Biochemist: The target is a NADAR domain-containing protein from Gammaproteobacteria, possibly just one domain of it: MFFDRQDENLLTLTRDDATHPLASYSKHAFELDGFEWPSVEHYYQAMKFDDAEYREQIRQASHPAEASKLGKSRKHQKRKNWKKNSVTYMTRGTYIKCRTHPDVAQVLLNSGDLAIKEVSQYDYFWGGGRDMRGDNEFGKLLMGIRAKLLAEKASI

The starting design is an 87-residue minibinder: GEEEIEKKVEEEIKLNVERLRDAYELGLIEIYIEDSADNVYEHEDPEDAEELEKALKAYYKDPSNEGLVKKVLRRVFRKKLKRKAAQ

A model of the two together, with the target as the first chain:
């Protein structure tokens, strides 16, 4: 495959790059829904399930990659209507991470008006995927949160 | 309208068949099957993920089975696009 590119007023990231502060795998802990979450990925994956014991197992995962693996298990029943709510939970976690960590929020605000695209090679839902024509739902939610943070900052 | 949804469904099928053929030609079909099935399992109906996985494995064994993949994709995208239109 060819190299990653930042071209034509585009900010790119992969959701599973834990070193990127905007990635769902970044280890920026936050409190939401009565618990502390080690990453947005822990929160997102746990919220798939109504089973509190399984959610706790996911929350306790030592790495976002393990939380993701646990959340993709087909042995545990996902909550009803997950397909209608998955973007909402990813958005809630990401927004609260930004509110909890001013340095993360600033990275997002510093992207200005750049289009944001998640570029994992095989994630055509959260990102553009291999051909860059995927849904880019993670890029979209980041741009939406950026707009919200800008509005909040202007009210100071 | 239903006509606009069906047009988009066919566009999504065409795009996803292009992705499938690319993965096959590059020797990446096993990764493609896993990721495609996981994506449908997570974001759509789990039973469609099982059917998609079976159709993709049939395609891997014999690419003339592309029609089996299209059939599952059509059902998945009809559901997805109708749900998004209702929001």
């Amino acid at each position: 495959m060819f190299f990653d590119r930042q071209d034509e007023n585009l900010l790119t990231l992969t959701r599973d790059d834990a070193t990127h502060p905007l990635a769902s795998y970044s280890k920026h802990a936050f409190e939401l829904d009565g618990f502390e979450w080690p990453s947005v990925e822990h929160y997102y994956q746990a919220m798939k399930f109504d089973d509190a014991e399984y959610r706790e197992q996911i929350r306790q995962a030592s790495h976002p990659a393990e939380a993701s693996k646990l959340g993709k298990s087909r042995k545990h029943q996902k909550r009803k209507n997950w397909k209608k709510n998955s973007v909402t939970y990813m958005t809630r976690g990401t927004y609260i991470k930004c509110r909890t960590h001013p340095d993360v929020a600033q990275v997002l605000l510093n992207s200005g008006d750049l289009a944001i695209k998640e570029v994992s090679q095989y994630d055509y839902f959260w990102g553009g995927g291999r051909d860059m024509r995927g849904d880019n739902e993670f890029g979209k939610l980041l741009m939406g949160i950026r707009a919200k943070l800008l509005a909040e900052k202007a009210s100071i | 309208g239903e006509e606009e949804i069906e047009k988009k469904v066919e566009e999504e099928i065409k795009l996803n068949v292009e992705r499938l053929r690319d993965a096959y030609e590059l020797g990446l079909i096993e990764i493609y099957i896993e990721d495609s099935a996981d994506n449908v399992y997570e974001h759509e109906d789990p039973e469609d993920a099982e059917e998609l996985e079976k159709a993709l494995k049939a395609y891997y064994k014999d690419p003339s089975n592309e029609g089996l993949v299209k059939k599952v994709l059509r059902r998945v995208f009809r559901k997805k696009l109708k749900r998004k239109a209702a929001q």

How does it sit?

Structural biologist: All structures and binding changes here are computed, not measured. The binder's second helix lays Leu28, Ile31 and Asp35 against target Tyr122, and His43 against target Phe125 and Trp126. Its Asp38, Tyr41 and Glu42 meet a basic patch formed by target Lys48, Arg74 and Lys78. The first helix pairs charges with the target loop carrying Arg130, Asp131 and Arg133.

Biochemist: Each step starts from the incumbent, the best design so far. What is the expected affinity change for Tyr41 to Phe with Glu44 to Gln?

Structural biologist: A predicted decrease. Tyr41 rests against target Arg74 and Lys78, with a backbone hydrogen bond to the latter, whereas Phe only grazes Arg74. Loop position 44 hardly reaches target Lys83 either way. Binder Asp38 also loses its salt bridge to Arg74. The missing hydroxyl may matter, but neither change is isolated.

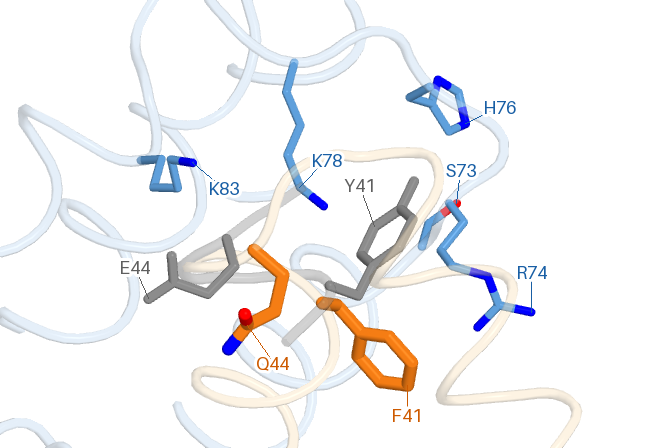
Tyr41 to Phe and Glu44 to Gln, old side chains gray and new ones orange, with target Arg74, Lys78 and Lys83 in blue. Here and below, any dashes link polar atoms that lie close in one sampled model; the text goes by what most predictions agree on, which may be fewer bonds.

Biochemist: Does Glu18 to Arg with Leu28 to Glu bind less or more avidly than the incumbent?

Structural biologist: More avidly, by prediction, so both changes carry forward. Glu28 keeps leucine's contact with target Tyr122, adds a hydrogen bond to it, and replaces binder Asp22 as the salt-bridge partner of target Arg130. In the first helix, Arg18 gives up glutamate's bridge to target Arg133 and finds no lasting partner. That makes Glu28 the likelier contributor, though this is an inference.

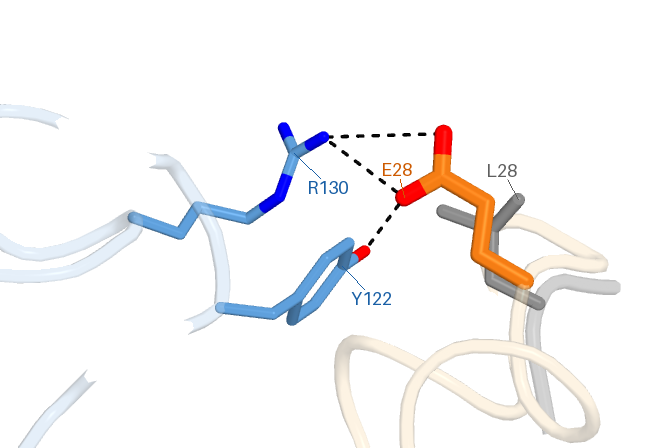
Leu28 to Glu, with target Tyr122 and Arg130.

Biochemist: What does Arg19 to Tyr with Glu53 to Tyr do to binding?

Structural biologist: It greatly weakens predicted binding. Tyr19 hydrogen-bonds to target Tyr124 and Asp131 but cannot reproduce arginine's salt bridge to Asp131. In the third helix, Tyr53 merely leans on target Arg74, where glutamate pairs with its charge. Neutral rings seem poor substitutes for these charge pairs.

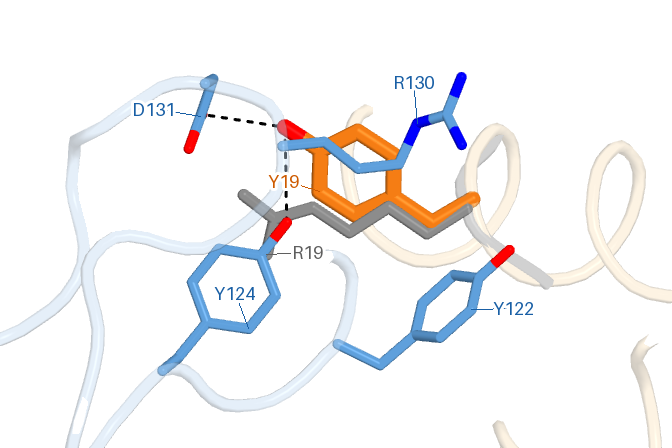
Arg19 to Tyr, the old binder overlaid on the new pose, with target Tyr124 and Asp131.

Biochemist: Should Ile31 to Glu be considered a gain-of-binding variant?

Structural biologist: No, modelled binding is about the same, and Ile31 stays. Either side chain lies against target Tyr122. Binder Asn39 gains a hydrogen bond to target Asp123 while binder Leu15 leaves target Arg133, so gains and losses may cancel.

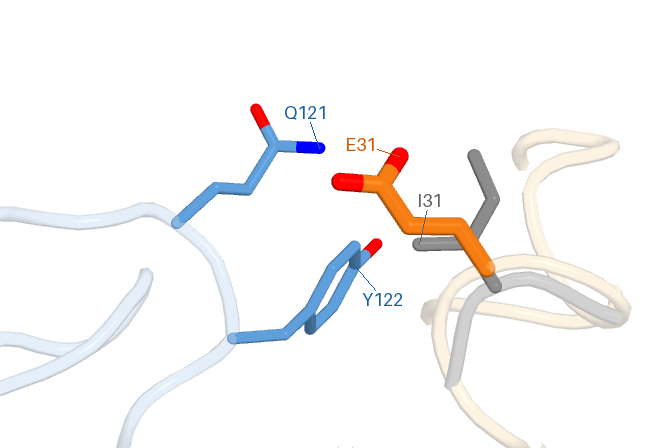
Ile31 to Glu, with target Gln121 and Tyr122.

Biochemist: Following Asp38 to Trp and His43 to Phe, how does the binder compare with the incumbent?

Structural biologist: It is predicted to bind far worse. In the incumbent, Asp38 bridges to target Arg74, and His43 hydrogen-bonds to target Ser86 beside Phe125 and Trp126. The replacements lack that charge and that polar ring, but the variant cannot be placed reliably, so its contacts are unknown.

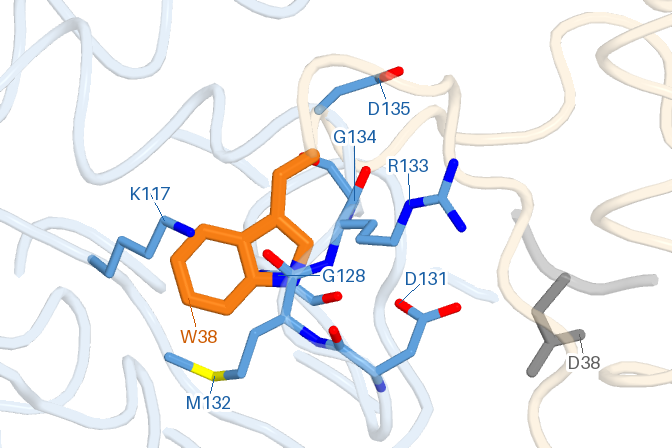
Asp38 to Trp, overlaid on the earlier design's pose, with target Asp131, Arg133 and Asp135.

Biochemist: Rank Ala37 to Glu against the incumbent: which binds more strongly?

Structural biologist: The incumbent, by a wide computed margin. Ala37, in the second helix, only brushes target Arg74. An acid there might look attractive, yet no dependable pose emerges, and the contacts do not explain the loss.

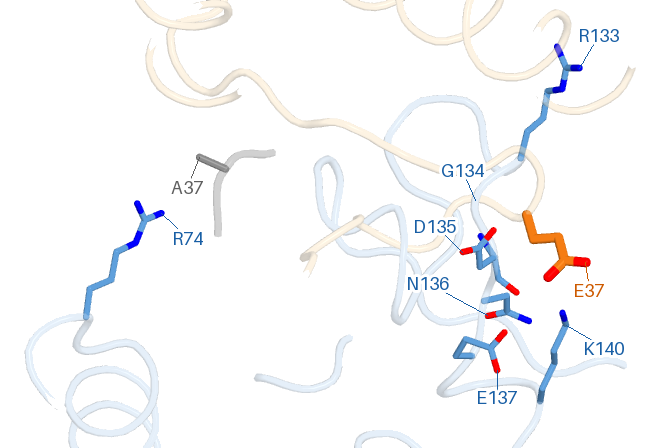
Ala37 to Glu, overlaid on the earlier design's pose, with target Arg74, Arg133 and Asp135.

Biochemist: What affinity change is expected for Tyr32 to Pro with Arg83 to Leu?

Structural biologist: A large predicted decrease, with the placement uncertain. Tyr32 normally touches target Tyr122, and the fourth helix's Arg83 lies against target Lys84. Proline lacks a backbone amide hydrogen and could disrupt the second helix, though its effect cannot be separated from leucine's.

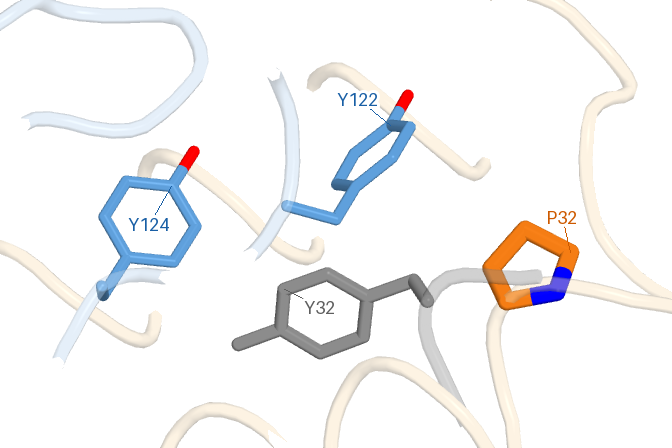
Tyr32 to Pro, overlaid on the earlier design's pose, with target Tyr122 and Tyr124.

Biochemist: Does Glu28 to Tyr with Tyr41 to Asp bind less or more avidly?

Structural biologist: Far less avidly, as modelled. Tyr28 still touches target Tyr122 and Arg130, but without glutamate's hydrogen bond and salt bridge. Asp41 stays against target Arg74 and gains a salt bridge to target Lys78, while losing the packing and backbone hydrogen bond there. The new charge pair apparently cannot cover these losses.

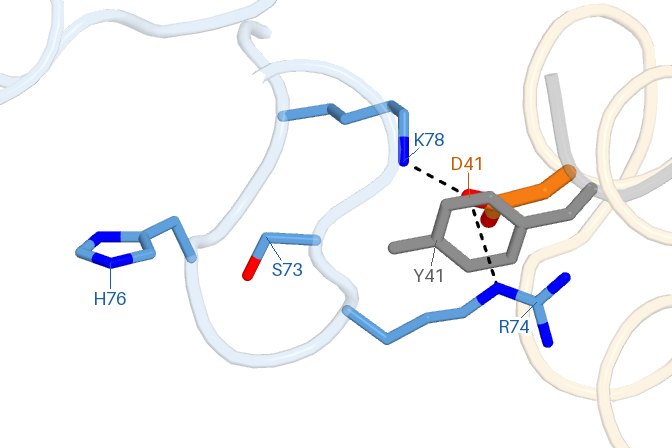
Tyr41 to Asp, with target Arg74 and Lys78.

Biochemist: What does Lys80 to Phe do to binding?

Structural biologist: It sharply weakens predicted binding. Lys80 reaches from the fourth helix to form a salt bridge with target Asp135, which phenylalanine cannot do. That is a plausible cause, although the variant has no trustworthy pose to inspect.

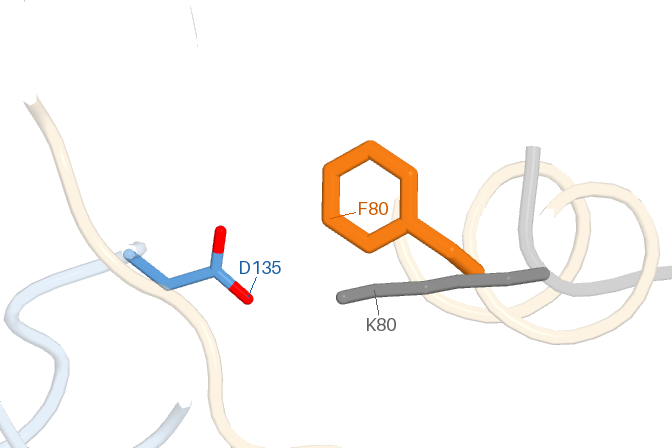
Lys80 to Phe, overlaid on the earlier design's pose, with target Asp135.

Biochemist: Is Glu53 to Tyr alone a gain-of-binding variant?

Structural biologist: No, it is predicted to lose binding. The salt bridge to target Arg74 disappears, and tyrosine finds no stable contact, suggesting that the charge matters. The loss is smaller than when Arg19 to Tyr accompanies it, so that change probably does harm of its own.

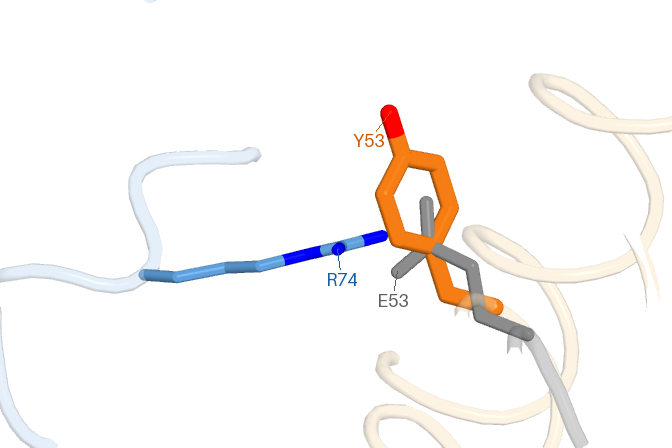
Glu53 to Tyr, with target Arg74.

Biochemist: After Leu15 to Glu and Glu44 to Asp, how does the binder compare?

Structural biologist: Its computed binding is far worse, and its position is unresolved. Leu15, in the first helix, lies against target Arg133, while Glu44 only skims target Lys83. Losing leucine's nonpolar surface may hurt, but so may shortening the loop side chain.

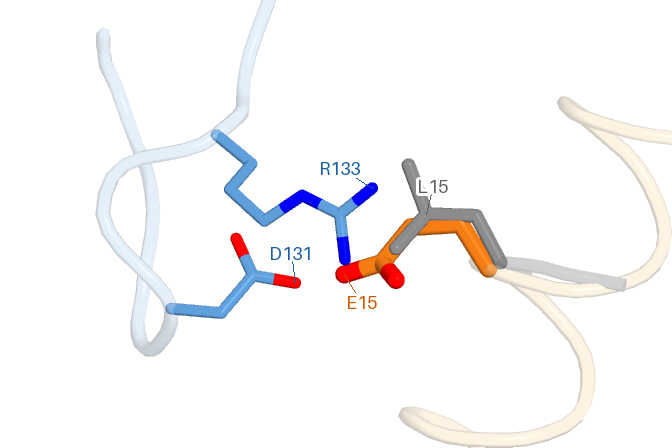
Leu15 to Glu, overlaid on the earlier design's pose, with target Asp131 and Arg133.

Biochemist: Which binds more strongly, the incumbent or His43 to Ile with Arg83 to Tyr?

Structural biologist: The incumbent is predicted to be far stronger. Isoleucine offers neither histidine's hydrogen bond to target Ser86 nor a flat ring for Phe125 and Trp126, and tyrosine replaces the arginine beside target Lys84. Without a credible pose, either change could be responsible.

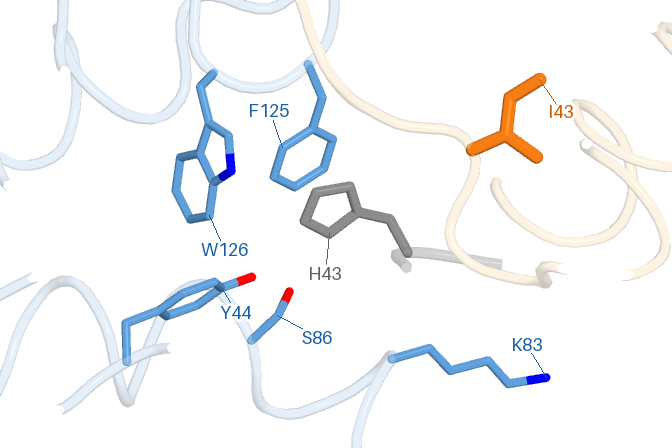
His43 to Ile, overlaid on the earlier design's pose, with target Ser86, Phe125 and Trp126.

Biochemist: What is the expected affinity change for Tyr41 to Leu with Glu44 to Pro?

Structural biologist: A large computed decrease, with no reliable placement. Leucine removes the ring that meets target Arg74 and Lys78. Glu44 makes little target contact, but proline could restrict its loop. Both explanations are tentative.

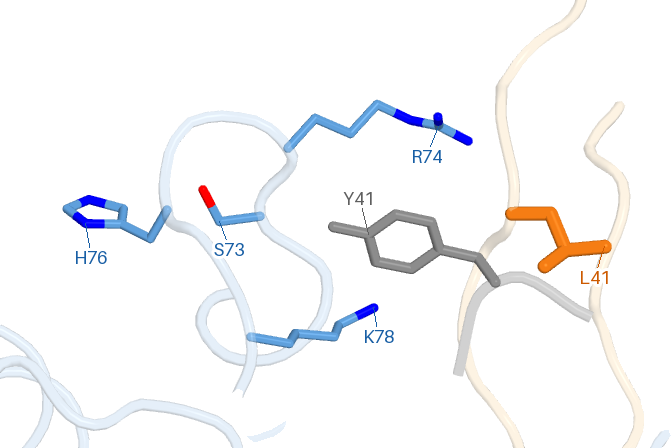
Tyr41 to Leu, with target Arg74 and Lys78.

Biochemist: Does His43 to Glu with Lys80 to Arg bind less or more avidly?

Structural biologist: Much less avidly, by prediction. Glu43 abandons target Ser86, Phe125 and Trp126 and scarcely reaches Lys78. Arg80 remains positive yet loses the bridge to target Asp135, perhaps because the binder shifts, so this says little about arginine alone.

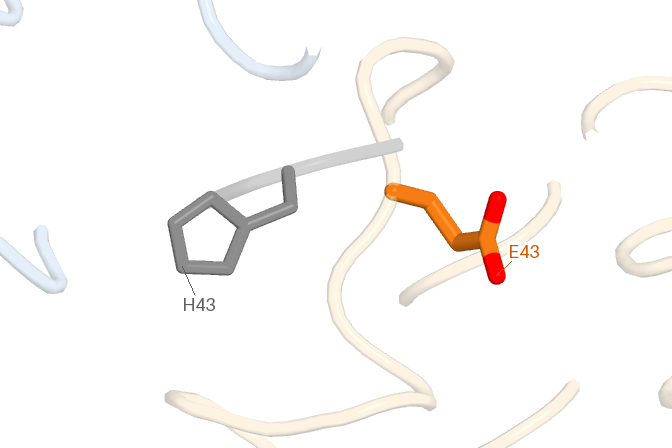
His43 to Glu, the old binder overlaid on the new pose, with no target residue near enough to draw.

Biochemist: What does Asp35 to Val do to binding?

Structural biologist: It strengthens predicted binding and carries forward. Valine keeps the contact with target Tyr122 and also nestles against target Asp123, which gains a hydrogen bond from binder Asn39. Removing a negative charge near Asp123 plausibly eases repulsion, while a nonpolar side chain suits the tyrosine ring.

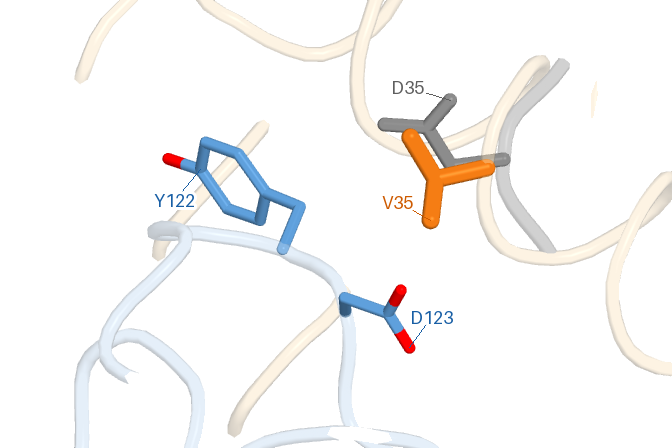
Asp35 to Val, with target Tyr122 and Asp123.

Biochemist: Should Leu26 to Trp with Ala49 to Trp count as a gain-of-binding variant?

Structural biologist: No, modelled binding falls steeply. Trp26, in the first helix, touches target Arg130 as leucine does, and Trp49, in the third, presses on target Arg74, which alanine hardly reaches. However, binder Tyr41 loses its Arg74 contact and its backbone hydrogen bond to target Lys78, and binder His43 leaves target Trp126. The added bulk may displace more useful contacts.

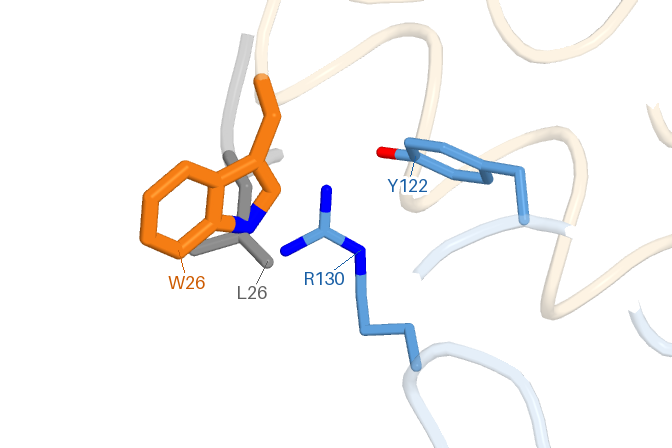
Leu26 to Trp, with target Tyr122 and Arg130.

Biochemist: Which design is best overall?

Structural biologist: The one carrying Glu18 to Arg, Leu28 to Glu and Asp35 to Val: GEEEIEKKVEEEIKLNVRRLRDAYELGEIEIYIEVSADNVYEHEDPEDAEELEKALKAYYKDPSNEGLVKKVLRRVFRKKLKRKAAQ

It is predicted to bind far better than the start, and its interface is modelled with confidence.

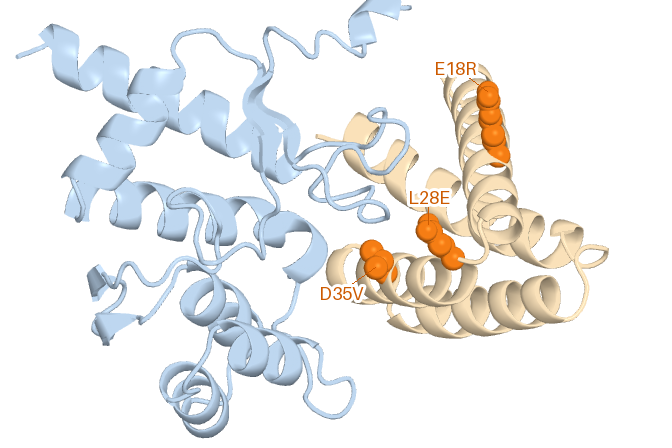
The final complex, target pale blue and binder pale orange, with side chains that differ from the start as orange spheres.

Biochemist: What does this target want from a binder?

Structural biologist: The predictions favor an interface built around the second helix. Near target Tyr122, they favor an acid at binder position 28 that also reaches target Arg130, and a small nonpolar residue at 35 beside target Asp123. Position 31 tolerates isoleucine or glutamate. Further along, they favor keeping Tyr41 against target Arg74 and Lys78, and His43 against target Ser86, Phe125 and Trp126, though that evidence comes from paired changes.

Around this core, the favored design matches charges: binder Asp38 and Glu53 with target Arg74, binder Glu42 with target Lys48, and binder Arg19 and Lys80 with target Asp131 and Asp135, respectively. The predictions argue against trading salt bridges for aromatic rings or placing glutamate at 37 and, less certainly, against introducing proline at 32 or 44 or crowding the interface with tryptophans.